# Mutating a minibinder against a Ureaplasma thioredoxin

The surface this minibinder covers, on a thioredoxin family protein from Ureaplasma, combines an exposed tryptophan, two prolines and a methionine with neighbouring loops that offer both nonpolar and polar groups. The binder, 89 residues long, lays two helices across it.

Target sequence: MLKMLSKEDNLDALLATSQEKPLLLVFSATWCPPCRMLAKEIERLDDEMHGDEYNIVKVDVDQFNSLASQYGVSSIPSSFFIKNKEIVENKVGFMDINTLLVKLNKLK

Starting binder: NRRIRQTRQLIRHQRDFYAETLVIQAETPREIREAKRLRRRNHGRRGEEISERIETLQGRLRFATGNLPVNVRAIRELRRLLRALLAAQ

Computed backbone of the complex, before any changes:
């Protein structure tokens, strides 16, 4: 599943899905060119992977400023690799599809 | 070479990001001050919309500022990678 976080979403429920499959949480903004480049790699990953293997939630920091602060995000793009409701790793900056796959597969 | 093209493209995106963060730092403080003036004159739903705008602008300024050193480091690292890729041809 690949989606943009909306105000109607239950973030706790989304985090709970990380007990069954890896969750990638990505903080970004529309005014951030490398965020757009990372989004293209994520779309390729979603197209090339079975949609059942990973959950990917994108967060627009302009809409979710408080959530970004709670995660200690000061730079974008920032990606959080989550399993069993715990942050296993976080990375700041661009990642290509191969890097994304290596990190997500380690959490299976 | 696809790796060379991708690396050049990423350098351009990081430079554009650096330029955008400088524009935000230069212009956003004034936008915040203007929005705060409007907030004092507006109440109810209109006032709440202006408050949300202020929070968005404040957050954007914070992220632009935090990203400046990250952008500089990323550009340096990518230029180093590009030189290595070109030397390997």
């Amino acid at each position: 599943m690949l989606k943009m976080l909306s105000k109607e979403d239950n973030l706790d429920a989304l985090l709970a899905t990380s007990q069954e499959k890896p969750l990638l949480l990505v903080f970004s903004a529309t005014w951030c060119p490398p965020c757009r480049m990372l989004a293209k790699e994520i779309e390729r990953l979603d197209d090339e992977m079975h949609g059942d293997e990973y959950n990917i939630v994108k967060v627009d920091v302009d809409q979710f400023n408080s959530l970004a602060s709670q995660y200690g995000v000061s730079s974008i793009p920032s990606s959080f690799f989550i399993k069993n409701k715990e942050i296993v790793e976080n990375k700041v900056g661009f990642m290509d599809i191969n890097t994304l796959l290596v990190k997500l597969n380690k959490l299976k | 070479n696809r790796r060379i093209r991708q690396t050049r493209q990423l350098i351009r995106h990081q430079r554009d990001f650096y330029a955008e963060t400088l524009v935000i730092q230069a212009e956003t403080p004034r936008e915040i001050r203007e929005a705060k003036r409007l907030r004092r004159r507006n109440h109810g739903r209109r006032g709440e919309e202006i408050s949300e705008r202020i929070e968005t602008l404040q957050g954007r300024l914070r992220f632009a500022t935090g990203n400046l050193p990250v952008n500089v480091r990323a550009i340096r690292e990518l230029r180093r990678l590009l030189r290595a890729l070109l030397a390997a041809q």

Every structure and binding outcome here comes from a prediction, not a measurement. Each candidate carries mutations in the binder and is compared with the parent sequence, the best design up to that point.

## 1. R60Q

With R60Q, computed binding goes down sharply. In the parent, this helix 2 arginine lies against target W31 and forms a salt bridge with target D62. Glutamine is shorter and uncharged, so it probably cannot fill both roles. The candidate has no reliable predicted placement on the target.

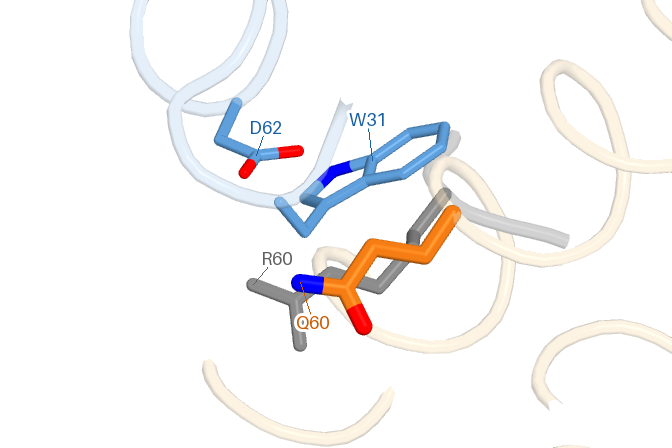
R60Q near target W31 and D62, with the old side chain gray, the new one orange and target residues blue. These views use one predicted model apiece and draw its polar contacts as dashes; the text goes by what most predictions agree on, which may be fewer bonds.

## 2. Q58E and N67D

Q58E and N67D leave computed binding about level. Both sit in helix 2, where position 58 makes no lasting target contact as either residue. Binder N67 rests on target S75 and hydrogen-bonds to the backbone of target I76. Aspartate keeps that bond and adds one to S75, while helix 1 rearranges its contacts, all without net benefit. The parent stays.

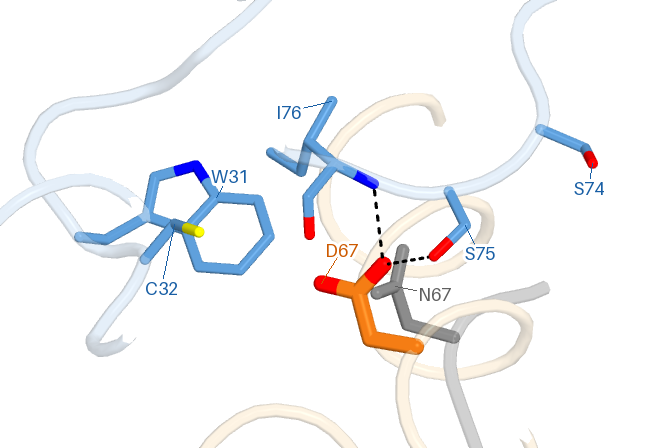
N67D beside target S74, S75 and I76.

## 3. R60L and A64K

Computed binding goes down steeply with R60L and A64K, and the binder docks differently. Leucine at 60 loses the salt bridge to target D62 and only grazes target W31. Lysine at 64 trades alanine's faint touch on W31 for a hydrogen bond to the backbone of target S74. Lysine may share the blame, but both replacements of R60 point to a need for arginine's reach and charge.

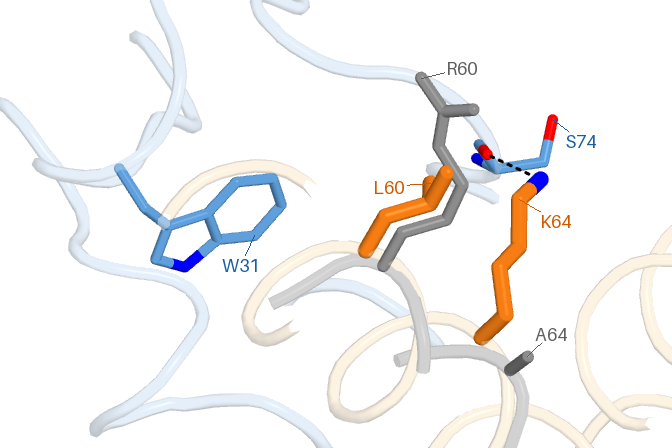
R60L and A64K near target W31 and S74, with the old binder laid onto the new pose.

## 4. L10S and R62Q

Pairing L10S with R62Q makes computed binding go up. In helix 1, serine gives up leucine's contacts with target M37 and F94. In helix 2, glutamine loses arginine's hydrogen bond to target N65 and just brushes target S74.

The binder shifts: its H13 and F17 now meet target M37, its E20 reaches target P33, and its R2 is no longer close to the like-charged target R44. Better seating may explain the gain, although candidate 2 shows similar changes without one. Both mutations enter the parent sequence.

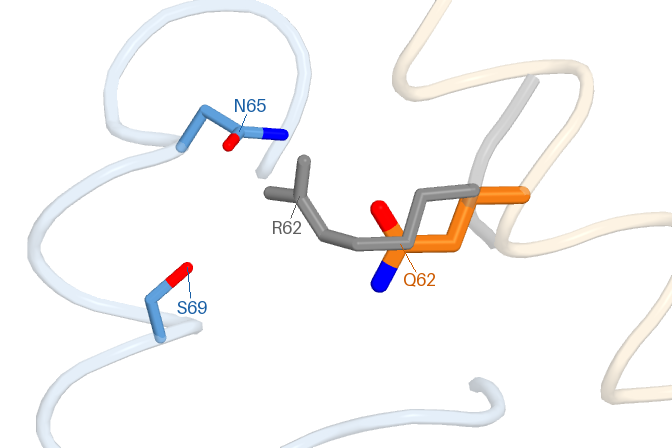
R62Q near target N65 and S69.

## 5. G66P and V70I

G66P with V70I sends computed binding far down, leaving no dependable pose. In the parent, G66 skims target S74 and S75, and V70 sits against target V92. Proline lacks the backbone NH that a helix needs and may distort helix 2, though the larger isoleucine could also contribute.

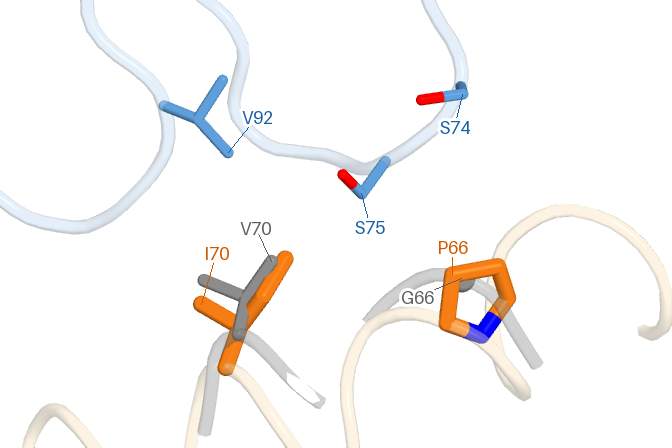
G66P and V70I near target S74, S75 and V92.

## 6. F17V and A64V

For F17V plus A64V, computed binding goes down. Valine at 17, in helix 1, still meets target P33, P34 and M37, but offers less surface than the phenylalanine ring. Valine at 64 touches target W31 more lightly than alanine does. Valine also suits helices poorly, so either mutation could be responsible.

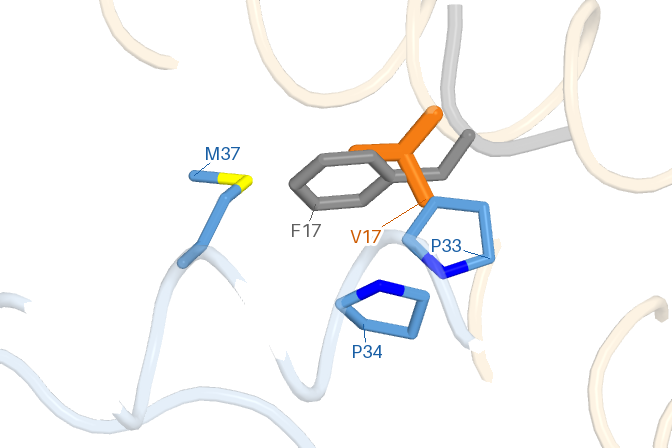
F17V against target P33, P34 and M37.

## 7. A64L

On its own, A64L makes computed binding go up. Alanine and leucine both contact target W31, but leucine favors helices and can plausibly cover more of the tryptophan's broad ring. Binder F17 also gains target F94, while binder I24 moves from W31 to target P33. This candidate becomes the parent.

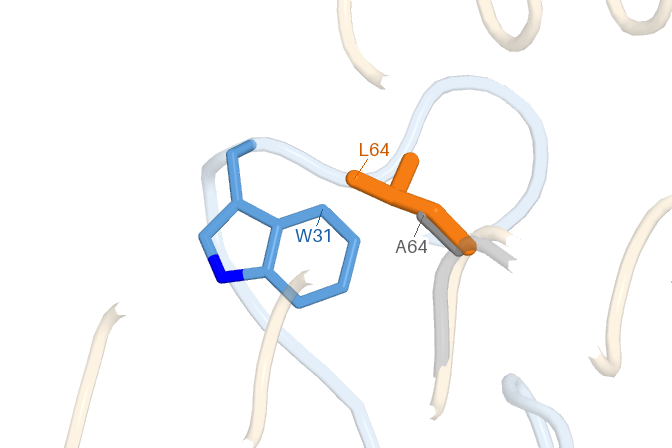
A64L beside target W31.

## 8. F63K

Computed binding goes down when F63K is introduced. The helix 2 phenylalanine nestles among target W31, V61, V73, S74, S75 and I76, whereas lysine retains only V61. A flexible, charged side chain appears poorly suited to this largely nonpolar pocket.

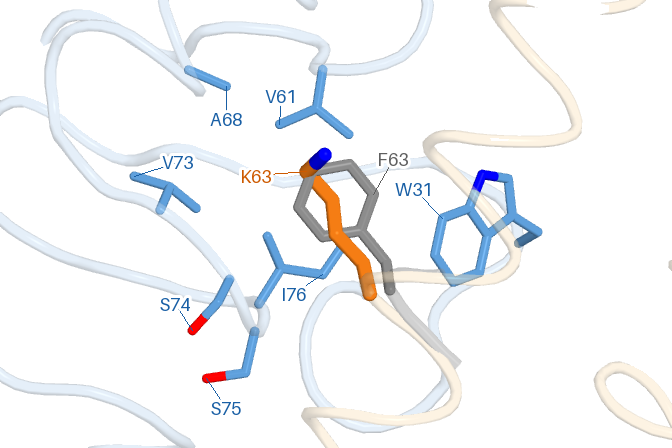
F63K among target W31, V61, V73, S74, S75 and I76.

## 9. Q9E and A74Q

Q9E and A74Q make no clear difference to computed binding. Position 9, in helix 1, has no stable target contact before or after. Glutamine at 74, in helix 2, reaches farther than alanine but only skims target K91, V92, G93 and F94, apparently too lightly to matter. Neither mutation is kept.

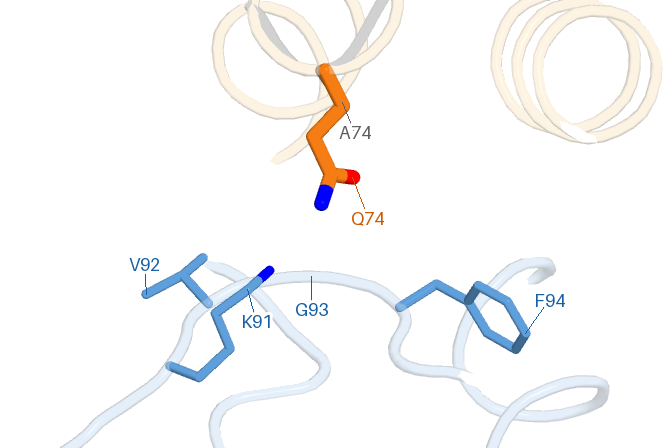
A74Q near target K91, V92, G93 and F94.

## 10. T21M

T21M brings computed binding down. In helix 1, methionine turns threonine's glancing touch on target P33 into a full contact, and binder I24 regains target W31. However, binder F17 loses target F94, and binder R60 loses its salt bridge to target D62. The added bulk seems to cost more elsewhere than it earns locally.

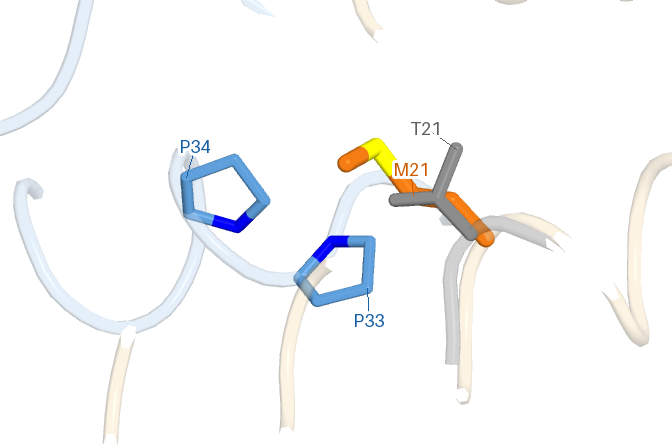
T21M beside target P33 and P34.

## 11. F17M, I24F and L64E

Under F17M, I24F and L64E, computed binding goes down heavily, and no trustworthy pose emerges. Three nonpolar contacts change at once: F17 loses its ring over target P33, P34, M37 and F94, I24 grows beside P33, and L64 becomes charged next to target W31. Their separate effects cannot be told apart.

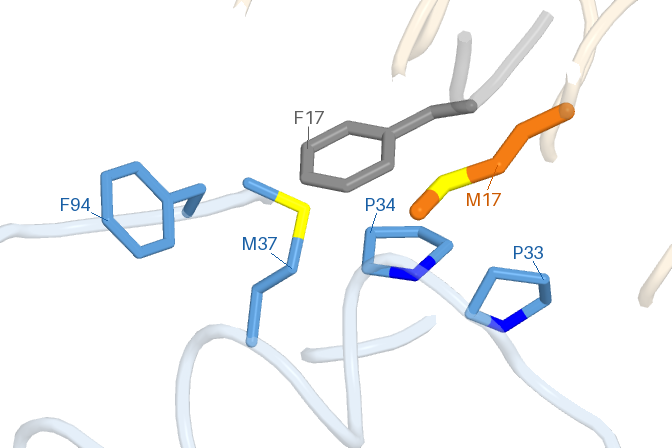
F17M near target P33, P34, M37 and F94.

## 12. F17I

With F17I alone, computed binding goes down. Isoleucine keeps target P33, P34 and M37 but misses target F94. Together with the valine in candidate 6, this suggests that being hydrophobic is not enough here: a broad aromatic ring spans the patch better.

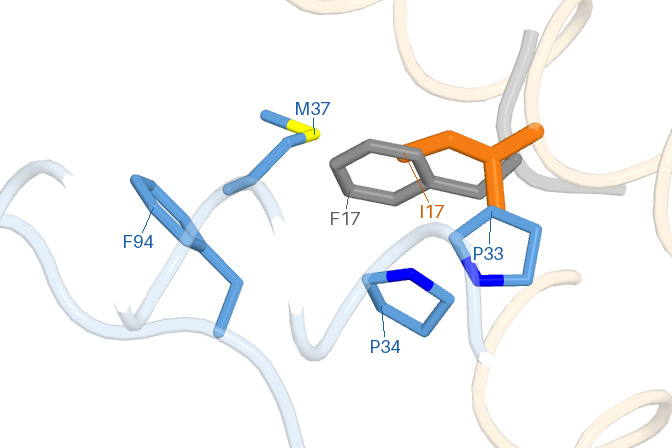
F17I facing target P33, P34, M37 and F94.

## 13. E20L, F63M and L64I

The combination of E20L, F63M and L64I drives computed binding a long way down. Leucine at 20 still contacts target P33 but cannot form the salt bridge that glutamate makes with target R36 in this parent. Methionine at 63 meets the same residues as phenylalanine, and isoleucine at 64 stays on target W31. The lost charge pair or a poorer fit may matter, but the contacts alone hardly explain so large a drop.

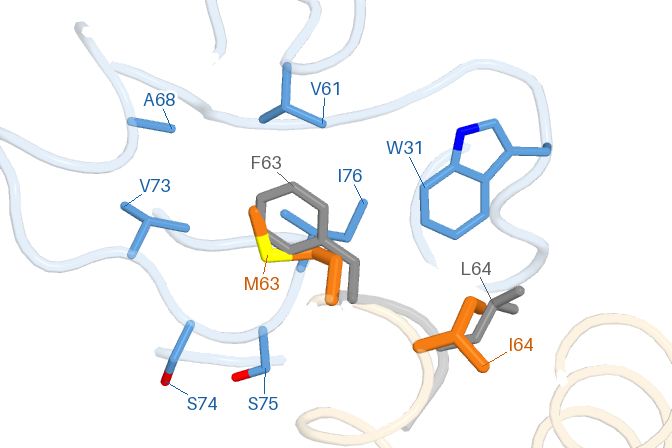
F63M and L64I near target W31, V61, V73, S74, S75 and I76.

## 14. G59A, G66A and N67D

G59A, G66A and N67D together make computed binding go up. Alanine at 59 adds a light touch on target N65, and alanine at 66 skims target S74 and S75 as glycine does. Aspartate at 67 again keeps the bond to the target I76 backbone and adds one to S75.

Since N67D brings no gain in candidate 2, the alanines may help by steadying helix 2, but no candidate isolates them. All three pass into the parent sequence.

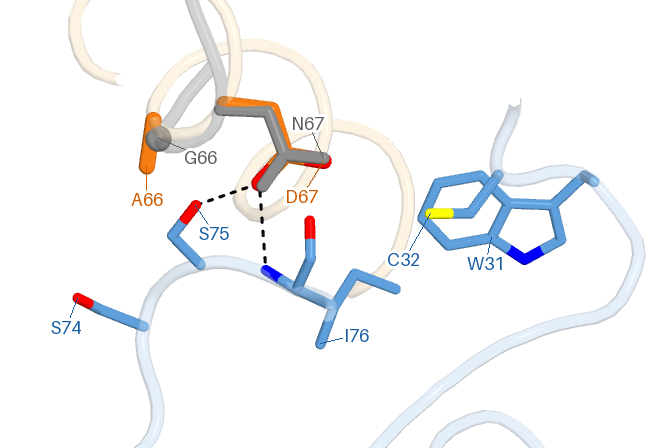
N67D and G66A beside target S74, S75 and I76.

## 15. D67W

After D67W, computed binding goes down drastically, and the binder's position becomes uncertain. The parent's aspartate hydrogen-bonds to target S75 and the I76 backbone. Tryptophan is far larger and lacks the side-chain oxygens of aspartate and asparagine, so this spot probably needs a compact hydrogen-bond acceptor.

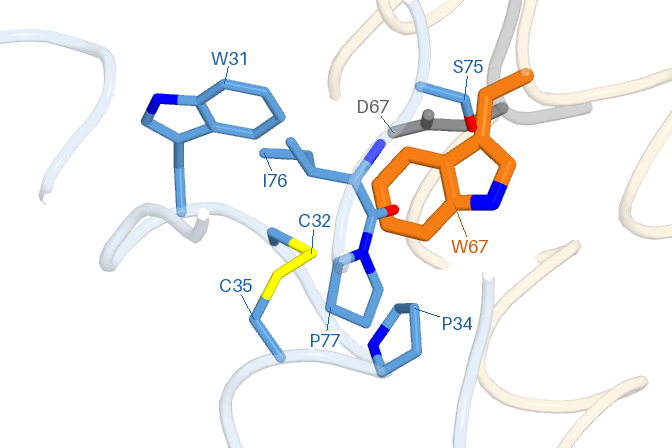
D67W near target W31, P34, S75, I76 and P77, with the variant laid onto the earlier design's pose.

## 16. E20V, L64M and V70H

Computed binding goes far down with E20V, L64M and V70H, and the prediction finds no convincing placement. The original residues contact target P33, W31 and V92, respectively. Removing a charge at 20, loosening the side chain at 64 or putting a polar ring against V92 could each contribute.

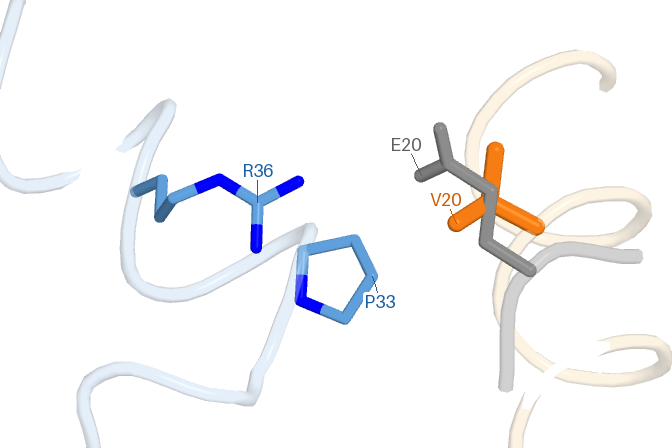
E20V near target P33 and R36.

## 17. Q62R

Q62R leaves computed binding essentially unchanged. Like glutamine, the restored arginine only brushes target S74, and its original bond to target N65 does not return. This hints that L10S matters more in candidate 4, although the surrounding sequence now differs. The parent keeps glutamine.

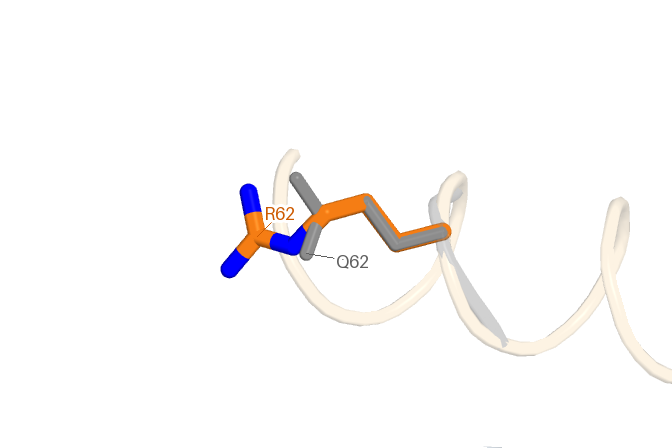
Q62R, with no target residue close enough to be drawn.

## 18. F17L, L64Y and A66L

With F17L, L64Y and A66L, computed binding goes down severely, and no credible pose remains. Leucine at 17 removes the ring covering target P33, P34, M37 and F94. Tyrosine adds bulk beside target W31, as does leucine at 66 beside target S74 and S75. Lost coverage and crowding are both plausible causes.

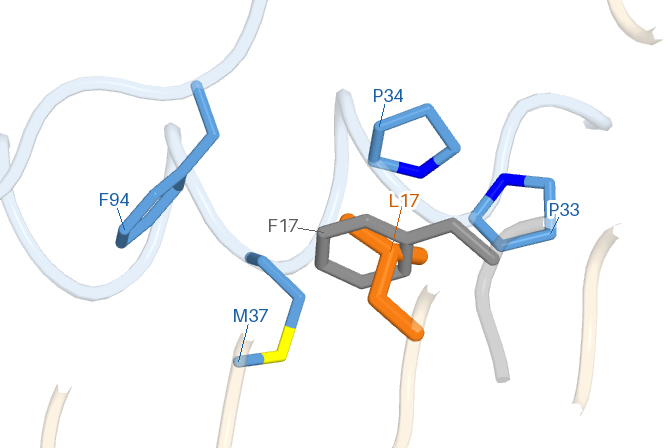
F17L near target P33, P34, M37 and F94.

## What this target wants

The best design is candidate 14, which carries L10S, G59A, R62Q, A64L, G66A and N67D. Its computed binding is far above the starting binder's, and its interface is confidently predicted.

Final binder: NRRIRQTRQSIRHQRDFYAETLVIQAETPREIREAKRLRRRNHGRRGEEISERIETLQARLQFLTADLPVNVRAIRELRRLLRALLAAQ

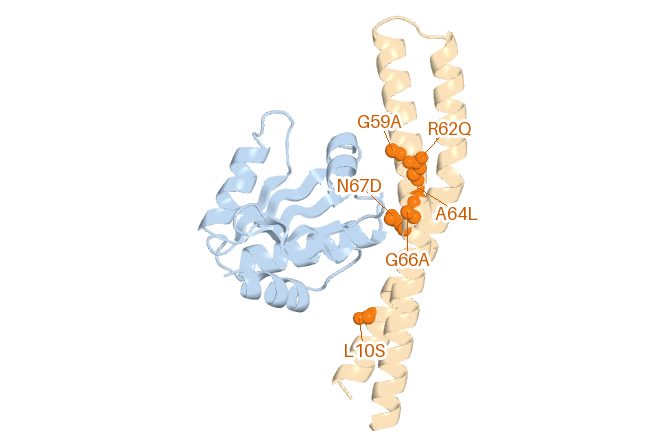
The final complex, with the target pale blue, the binder pale orange and side chains that differ from the start as orange spheres.

On helix 1, the predictions favor an aromatic F17 across target P33, P34, M37 and F94. Binder H13 supports it at M37, and binder E20 and I24 at P33, though none of these is tested alone.

On helix 2, they favor a long, positive R60 spanning target W31 and D62, an aromatic F63 in the adjoining pocket, and leucine at 64 against W31. Position 67 suits a small hydrogen-bond acceptor facing target S75 and the I76 backbone. The best design also has alanines at 59 and 66, and valine at 70 against target V92.

The predictions argue against removing the charge at 60, putting lysine at 63, replacing the ring at 17, or adding bulk at 21 or 67. Proline or leucine at 66 is also suspect, although each appears only alongside other mutations.